The target is a thioredoxin-dependent peroxiredoxin from Chloroflexota: MLKVGDKAPHFLLPSSNGETVDLNKLLGKKIVLFFYPKDNTPGCIKEVCSFRDVYTEIKKLGVVLLGVSADSLKSHNNFVSKYELPFVLLSDIDKSVGKAYFAWGPKKRNGREYMGMHRVTYIIDEKGHIFHVWSKVSPTNHGVEVLEIINSRP

The starting design is a 64-residue minibinder: MSEGELKRELEARLQASFERSLARFERLRARAGGREARRLVKRLEDKVQDAYEPLFEDVAPIPD

Backbone model:
Amino acid sequence: MLKVGDKAPHFLLPSSNGETVDLNKLLGKKIVLFFYPKDNTPGCIKEVCSFRDVYTEIKKLGVVLLGVSADSLKSHNNFVSKYELPFVLLSDIDKSVGKAYFAWGPKKRNGREYMGMHRVTYIIDEKGHIFHVWSKVSPTNHGVEVLEIINSRP
Amino acid sequence: MSEGELKRELEARLQASFERSLARFERLRARAGGREARRLVKRLEDKVQDAYEPLFEDVAPIPD
């Protein structure tokens, strides 16, 4: 896992708004970067809706909010449209960013091991260093958790 | 049938079942006449999501 104070690994990923998102161009603002398993699944719907519900407050604080999964842009566009998400989703098809952030890795279900995207959230500070880490996210109310950390540690 | 074909079939059926169930409660919530009724229906929607989550997790390990 990346820890507080570590330099955030660079990323350059296509996004649901049609633009490529480059971490280096976002510096100067805090960034919430949340990794999630798969578009349109129950836990991921809860998570993105929790962020949507507090997005006005996140935006007022000048914080950039980005979601990442290995789904295609087509899938992301559908997910954003269906749940009216006011933030962008990044498509990490080759899992390179997920690996660099220790979000892509081994999972186990019913005795079977497989590779997948874990539910992990980072806050990156204005200089590009890790400000906070959730290495295991519960999707319910996660947007509020993130907002509380941002407000308590300016 | 290959495991990849089975996975796609299960995902498709599971996704359709989940979306149909959730939409029925969402429509009911939109028609609810009061704050308490809307809160109850929202809690049921959350429980539908909780009930479906492990089913999606059971399908995930099937090879593509």
């Amino acid at each position: 896992m990346l820890k507080v104070g570590d330099k955030a690994p660079h990323f350059l990923l296509p996004s649901s708004n049609g633009e490529t998102v480059d971490l280096n161009k976002l510096l100067g603002k805090k960034i919430v970067l949340f990794f999630y398993p798969k578009d349109n699944t129950p836990g991921c719907i809860k998570e993105v809706c929790s962020f949507r519900d507090v997005y006005t407050e996140i935006k007022k604080l000048g914080v950039v909010l980005l979601g990442v999964s290995a789904d295609s842009l087509k899938s992301h566009n559908n997910f954003v449209s269906k749940y009216e998400l006011p933030f962008v989703l990044l498509s990490d098809i080759d899992k390179s960013v997920g690996k660099a952030y220790f979000a892509w890795g081994p999972k186990k279900r019913n005795g079977r091991e497989y590779m997948g995207m874990h539910r992990v959230t980072y806050i990156i500070d204005e200089k590009g260093h890790i400000f906070h880490v959730w290495s295991k996210v519960s999707p319910t109310n996660h947007g509020v958790e993130v907002l509380e950390i941002i407000n308590s540690r300016p | 049938m290959s495991e990849g074909e089975l996975k796609r079939e299960l995902e498709a059926r599971l996704q359709a079942s989940f979306e149909r169930s959730l939409a029925r409660f969402e429509r009911l919530r939109a028609r609810a006449g009061g704050r308490e009724a809307r809160r109850l229906v929202k809690r049921l929607e959350d429980k539908v999501q909780d009930a479906y989550e492990p089913l999606f997790e059971d399908v995930a390990p099937i090879p593509d």

The site on the target includes the helical residues Pro42, Gly43, Ile45, Lys46, Lys82 and Tyr83, the strand residues Arg109, Arg112 and Tyr114, and the loop residues Asn40, Thr41, Asn110 and Arg119. The binder meets it with two helices. All structures and binding outcomes here come from prediction, with nothing measured.

Each candidate is made from the template, the best design so far, and compared with it. Edits always refer to binder residues.

## Candidate 1: position 56

The edit p.Phe56Asn replaces a ring on the binder's second helix that rests against target Thr41 and Pro42. The modelled interaction gets much weaker, and the binder has no reliable placement. A small polar amide is probably a poor substitute for a flat, hydrophobic face against proline.

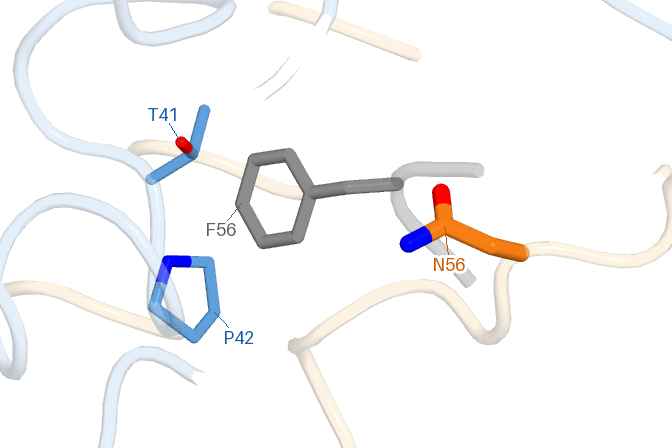
The edit p.Phe56Asn laid onto the template's pose near Thr41 and Pro42, with the old side chain gray, the new one orange and target residues blue. Throughout, dashed lines are the polar contacts of just the one model drawn; the discussion ignores those that don't recur across predictions.

## Candidate 2: position 54

Binder Pro54, in the second helix, hydrogen-bonds through its backbone to target Arg109. The edit p.Pro54Tyr is predicted to impair binding severely. Tyrosine keeps that bond and adds packing against Arg109, but binder Glu3 loses its salt bridge to target Arg112, and binder Gln49 leaves target Pro42. Proline may shape the helix in a way that lines up these other contacts.

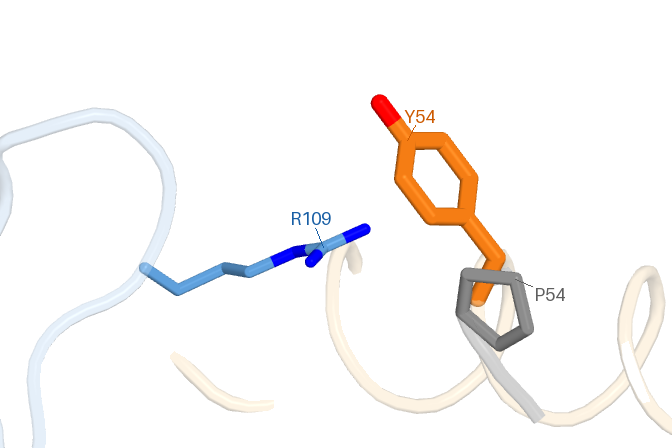
The edit p.Pro54Tyr beside target Arg109.

## Candidate 3: positions 58 and 61

In p.Asp58Tyr/p.Pro61Tyr, both edits fall late in the second helix. The aspartate forms a salt bridge with target Arg109 and a hydrogen bond with Asn110, while the proline lies against Arg109, Arg112 and Tyr114. The modelled interface deteriorates.

Tyr58 finds no lasting partner, whereas Tyr61 extends its contacts to target Lys107 and Lys108 and adds hydrogen bonds. Elsewhere, binder Phe18 gains contact with target Thr41, but the salt bridges from binder Glu3 and Glu19 disappear, as does Gln49's contact with target Pro42. The lost charge pairs may outweigh the added packing.

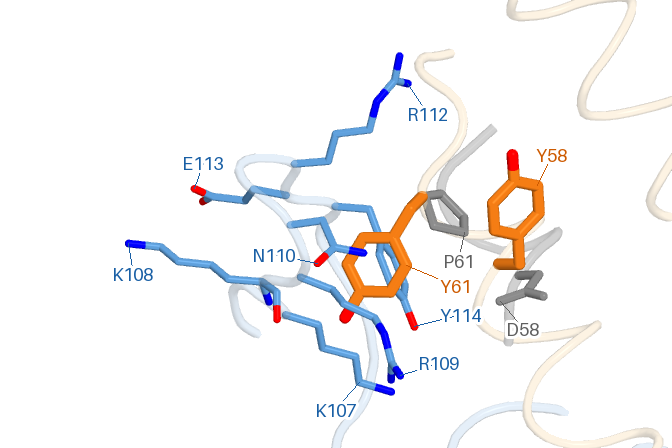
The edits p.Asp58Tyr/p.Pro61Tyr with target residues including Lys108, Arg109, Asn110, Arg112 and Tyr114.

## Candidate 4: position 18

From the first helix, binder Phe18 covers target Pro42 and Ile45. The edit p.Phe18Leu is expected to reduce affinity sharply, and no dependable pose emerges. Leucine is still hydrophobic, so the patch seems to need the reach or flat shape of the ring as well.

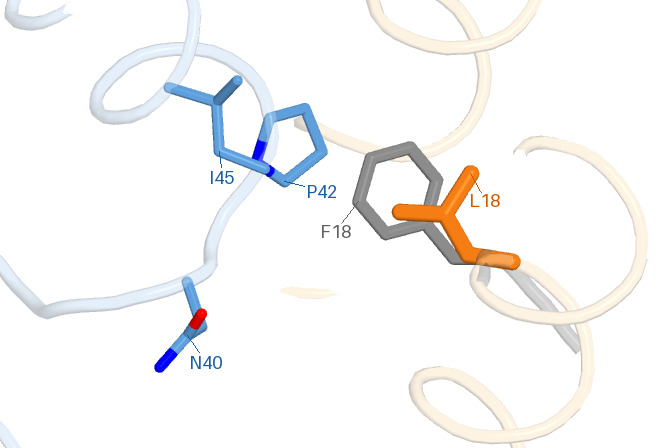
The edit p.Phe18Leu laid onto the template's pose near target Asn40, Pro42 and Ile45.

## Candidate 5: positions 46 and 58

The pair p.Asp46Phe/p.Asp58Glu changes one aspartate that just grazes target Lys46 and another that binds target Arg109 and Asn110. Together the edits are expected to hurt. Phe46 settles against target Lys46 and Thr140, and Glu58 preserves both polar links, so the contacts do not explain the decline or show which edit causes it.

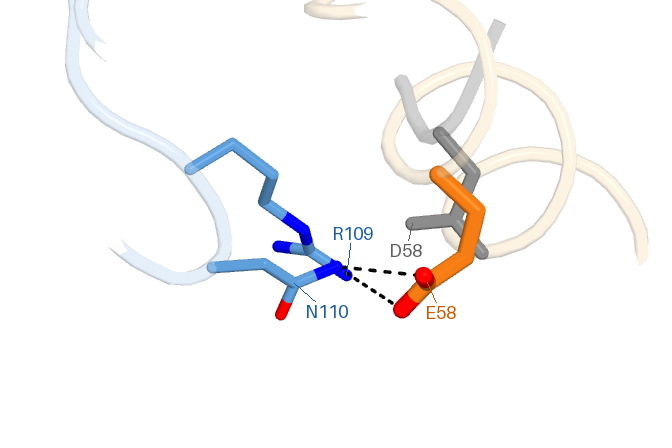
The edit p.Asp58Glu with target Arg109 and Asn110.

## Candidate 6: positions 3 and 54

With p.Glu3Pro/p.Pro54Phe, the edits replace a first-helix glutamate paired with target Arg112 and the proline whose backbone bonds to target Arg109. The modelled interaction becomes far weaker. The binder adopts a different pose, with Pro3 making no consistent contact and Phe54 leaning on target Arg109 and Asn110. Losing the salt bridge could contribute, as could moving a proline from one helix to the other.

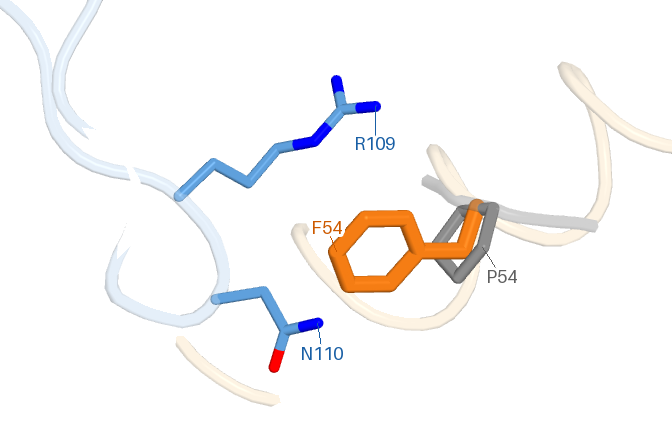
The edit p.Pro54Phe near target Arg109 and Asn110, with the old binder laid onto the new pose.

## Candidate 7: position 18

The edit p.Phe18Trp enlarges the ring that sits on target Pro42 and Ile45. It is predicted to impair binding greatly. Tryptophan only brushes Ile45, and binder Gln15 loses its hydrogen bond to the backbone of target Asn40, although binder Gln49 gains one to Pro42. Taken with the leucine result, this suggests a space closely matched to phenylalanine.

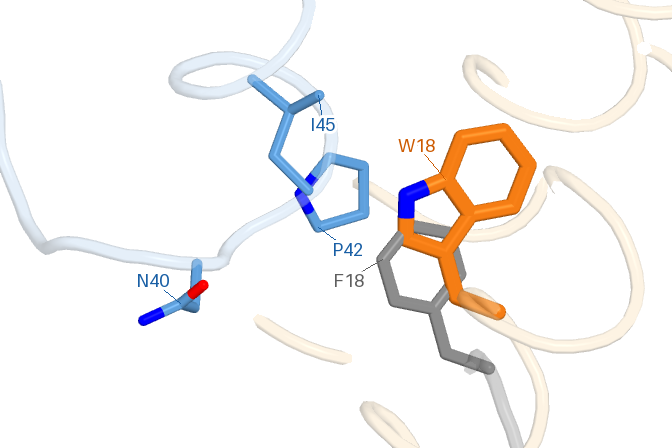
The edit p.Phe18Trp with target Asn40, Pro42 and Ile45.

## Candidate 8: position 58

On its own, p.Asp58Pro removes the carboxylate that engages target Arg109 and Asn110. The modelled interface deteriorates badly, leaving the binder's position uncertain. Proline cannot replace either polar interaction, and with no backbone amide hydrogen it may also distort the helix.

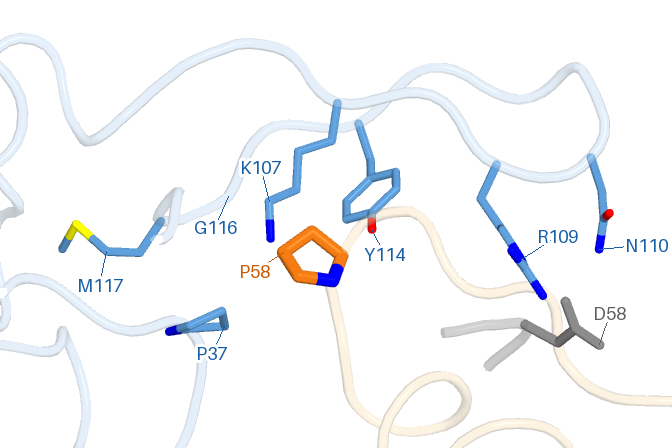
The edit p.Asp58Pro laid onto the template's pose, with target residues including Arg109, Asn110 and Tyr114.

## Candidate 9: position 52

Binder Tyr52, on the second helix, makes only glancing contact with target Pro42. The edit p.Tyr52Ile is expected to hurt a great deal, and it yields no trustworthy pose. So slight a contact hardly explains this. The tyrosine may instead support the binder's own fold or the neighbouring side chains that face the target.

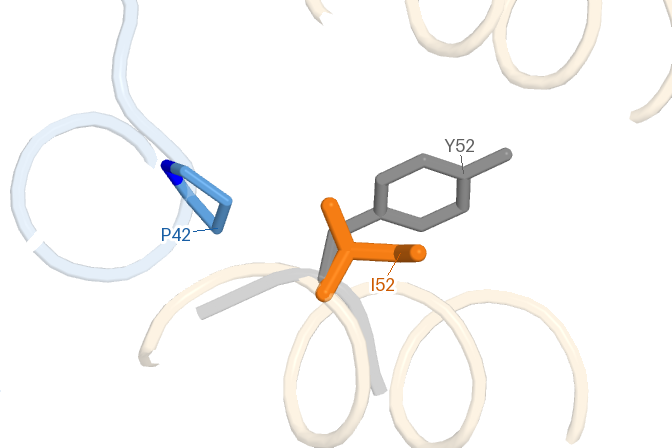
The edit p.Tyr52Ile laid onto the template's pose near target Pro42.

## Candidate 10: positions 18 and 50

The combination p.Phe18Trp/p.Asp50Ile alters the ring over target Pro42 and Ile45 along with an aspartate that forms a salt bridge to target Lys46. Predicted affinity drops steeply, and the model cannot place the binder with confidence. Since tryptophan alone already does great damage in the prediction, the cost of losing the salt bridge remains unknown.

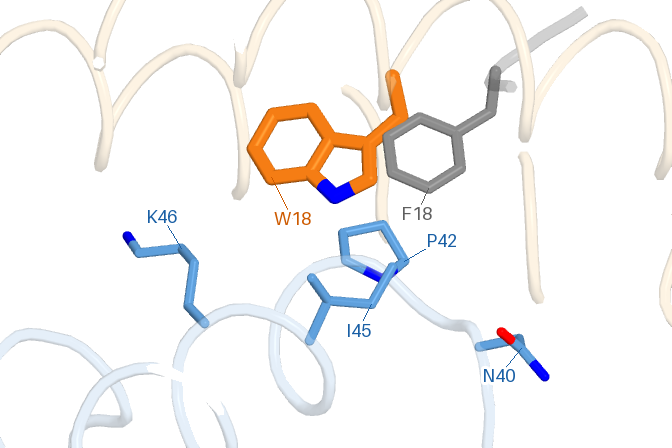
The edit p.Phe18Trp with target Asn40, Pro42, Ile45 and Lys46.

## Candidate 11: position 57

Binder Glu57 both lies along target Arg109 and pairs with its charge. Shortening it with p.Glu57Asp leaves the modelled interaction about the same. Aspartate keeps the packing but loses the salt bridge, while binder Asp46 gains a backbone hydrogen bond to target Lys46. The bridge may be dispensable because neighbouring Asp58 also pairs with Arg109. The template keeps glutamate.

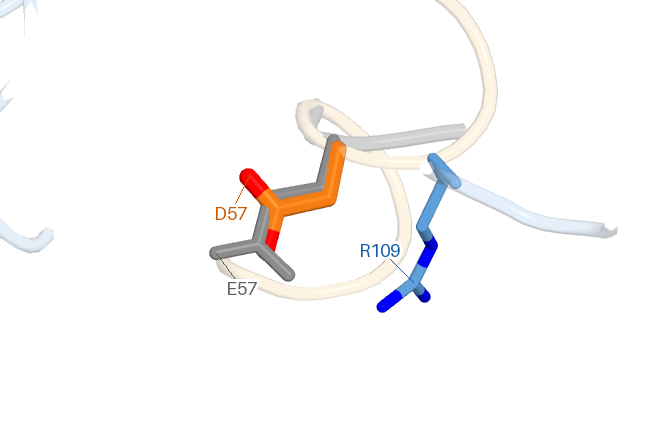
The edit p.Glu57Asp beside target Arg109.

## Candidate 12: position 49

The edit p.Gln49Met replaces a second-helix glutamine that rests on target Pro42 and Lys46. It is expected to enhance affinity. Methionine keeps both contacts and also reaches target Ile45. A flexible, nonpolar side chain probably suits this surface of proline, isoleucine and lysine carbons better than an amide, which prefers hydrogen-bonding partners. This candidate becomes the template.

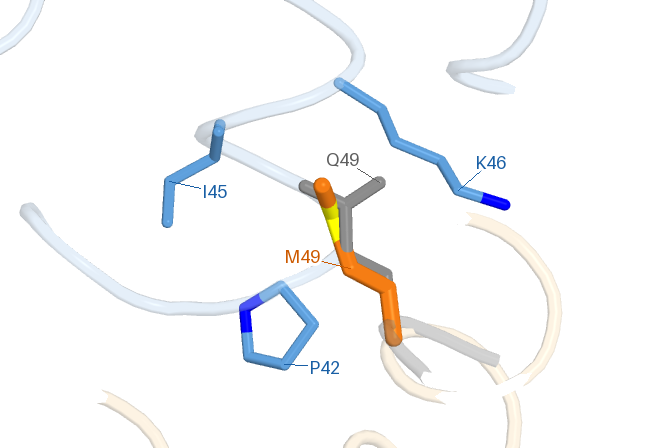
The edit p.Gln49Met with target Pro42, Ile45 and Lys46.

## Candidate 13: positions 54 and 61

Two prolines go in p.Pro54Gln/p.Pro61Leu: one bonded through its backbone to target Arg109, the other nestled against Arg109, Arg112 and Tyr114. The modelled interaction weakens drastically. Both replacements keep those contacts, and Gln54 adds packing on Arg109, yet binder Met49 loses target Pro42, Ile45 and Lys46. As in candidate 2, replacing Pro54 coincides with losses further along the helix, though Leu61 may share the blame.

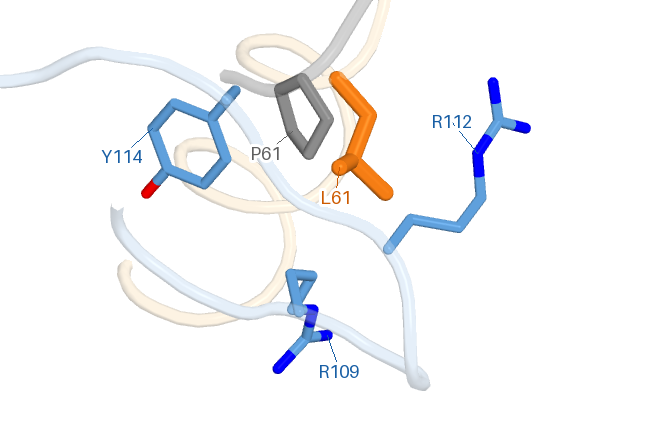
The edit p.Pro61Leu with target Arg109, Arg112 and Tyr114.

## Candidate 14: positions 46 and 61

The edits p.Asp46Ser/p.Pro61Ala introduce two small residues. In the current template, binder Asp46 lies against target Lys46, and binder Pro61 touches target Arg109, Arg112 and Tyr114. The modelled interface improves.

Ser46 hydrogen-bonds to target Lys46 through both backbone and side chain. Ala61 stays against Arg109 and Tyr114 but gives up Arg112. The gain could come from serine's compact polar fit, alanine's ease in a helix, or both. The two edits join Met49 in the new template.

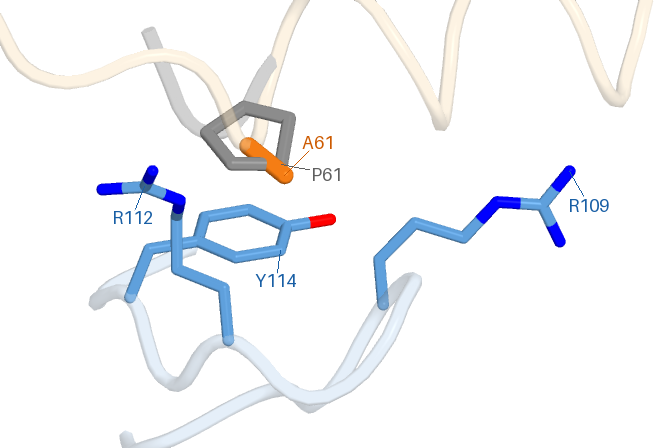
The edit p.Pro61Ala with target Arg109, Arg112 and Tyr114.

## Candidate 15: positions 60 and 63

Binder Ala60 touches target Tyr114, and Pro63, in the binder's tail, rests on target Arg112. With p.Ala60Trp/p.Pro63Gln, predicted binding is essentially unchanged. Trp60 spreads onto target Pro37, Lys38 and Thr41 while keeping Tyr114, and Gln63 only skims Arg112. A gain and a loss may cancel, or neither may matter much. Neither edit is carried forward.

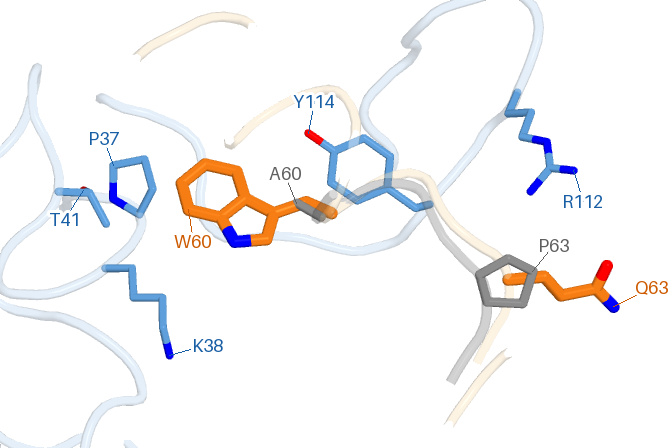
The edits p.Ala60Trp/p.Pro63Gln with target Pro37, Lys38, Thr41, Arg112 and Tyr114.

## Candidate 16: positions 21 and 36

The pair p.Ser21Val/p.Glu36Arg changes one residue in each helix, neither in regular contact with the target. The modelled interaction holds level. The new side chains also stay off the target, which probably explains why even a charge reversal passes unnoticed. The template stays as it is.

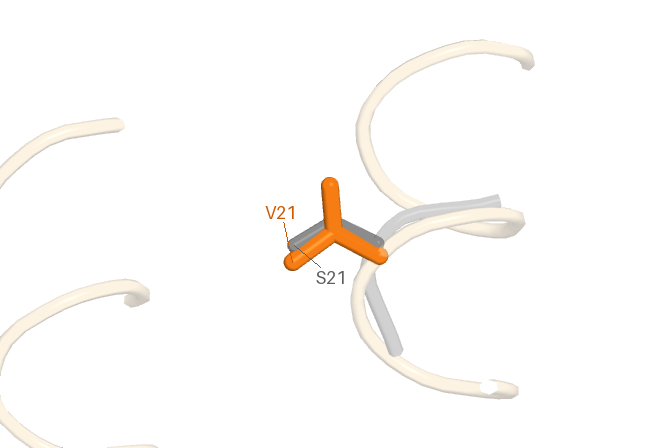
The edit p.Ser21Val, with no target residue close enough to draw.

## Candidate 17: position 53

Binder Glu53 hydrogen-bonds to the backbone of target Gly43. The edit p.Glu53Tyr is expected to reduce affinity. The ring lies against target Pro42 and Gly43, but the hydrogen bond is gone and binder Met49 slips off Pro42. A carboxylate is a strong acceptor for a backbone amide, and aromatic packing apparently does not make up for it.

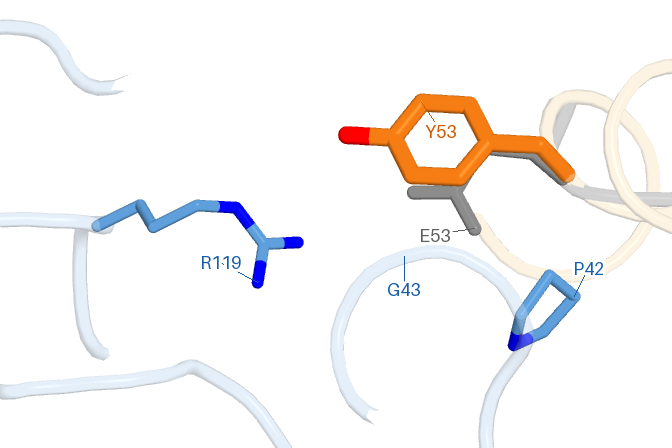
The edit p.Glu53Tyr with target Pro42, Gly43 and Arg119.

## Candidate 18: positions 54 and 61

In p.Pro54Trp/p.Ala61Trp, large rings replace the proline bonded to target Arg109 and the alanine touching target Arg109 and Tyr114. The pair is predicted to impair binding heavily.

Trp54 keeps the backbone bond and, along with binder Asp58, adds packing on Arg109. Trp61 trades Arg109 for Arg112. Further back, binder Ser46 loses both hydrogen bonds to target Lys46, and Met49 leaves target Ile45. The added bulk or the missing proline may shift the helix away from those partners.

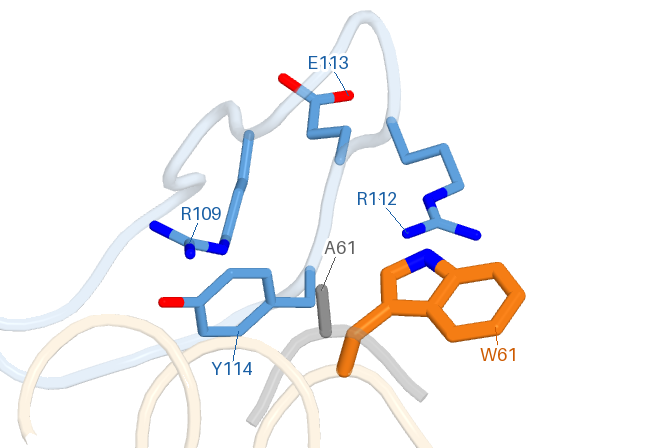
The edit p.Ala61Trp with target Arg109, Arg112, Glu113 and Tyr114.

## Candidate 19: position 53

The edit p.Glu53Lys reverses the charge of the residue bonded to the backbone of target Gly43. The modelled interaction gets weaker. Lysine makes only faint contact with target Pro42 and Pro139. Its charged amine cannot accept a hydrogen bond, so it probably suffers from the same missing link as tyrosine, and nearby target Arg119 may repel it.

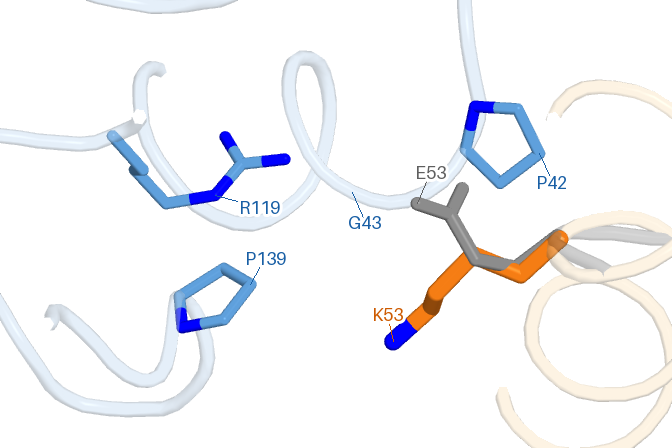
The edit p.Glu53Lys with target Pro42, Gly43, Arg119 and Pro139.

## What the predictions favor

The best design overall is candidate 14, which carries p.Asp46Ser/p.Gln49Met/p.Pro61Ala. Its modelled interface is confident, and it is predicted to bind far better than the starting design.

Its sequence is: MSEGELKRELEARLQASFERSLARFERLRARAGGREARRLVKRLESKVMDAYEPLFEDVAAIPD

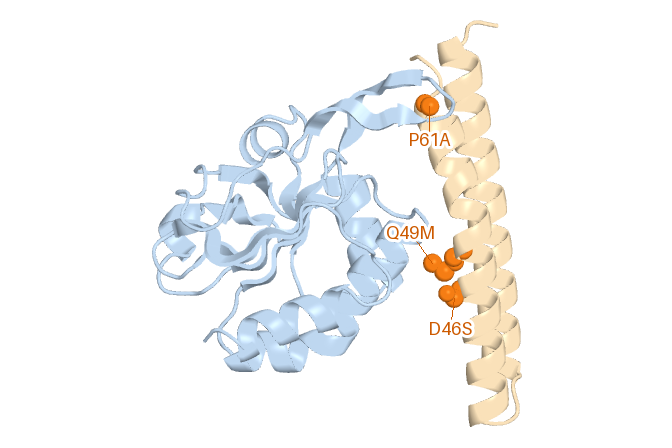
The whole final complex, with the target pale blue, the binder pale orange and the side chains that differ from the start shown as orange spheres.

The predictions favor closely fitted hydrophobic cover over target Thr41, Pro42 and Ile45. That means phenylalanine at binder positions 18 and 56, methionine at 49, and keeping Tyr52 despite its light contact. Neither leucine nor tryptophan stands in for Phe18.

Around this patch, they favor polar partners: binder Glu53 for the backbone of target Gly43, and binder Asp58 for target Arg109 and Asn110, with glutamate or aspartate at 57. Small residues at 46 and 61, serine facing target Lys46 and alanine against Arg109 and Tyr114, are favored as a pair. Binder Glu3, Gln15 and Asp50 retain their links to target Arg112, Asn40 and Lys46, though none is tested alone.

The predictions argue against replacing binder Pro54, since every candidate that does so fares much worse. They also argue against proline at 58, tyrosine or lysine at 53, and adding bulk merely to touch more of the target. In these models, a larger side chain often gains contacts nearby while the binder loses others further away.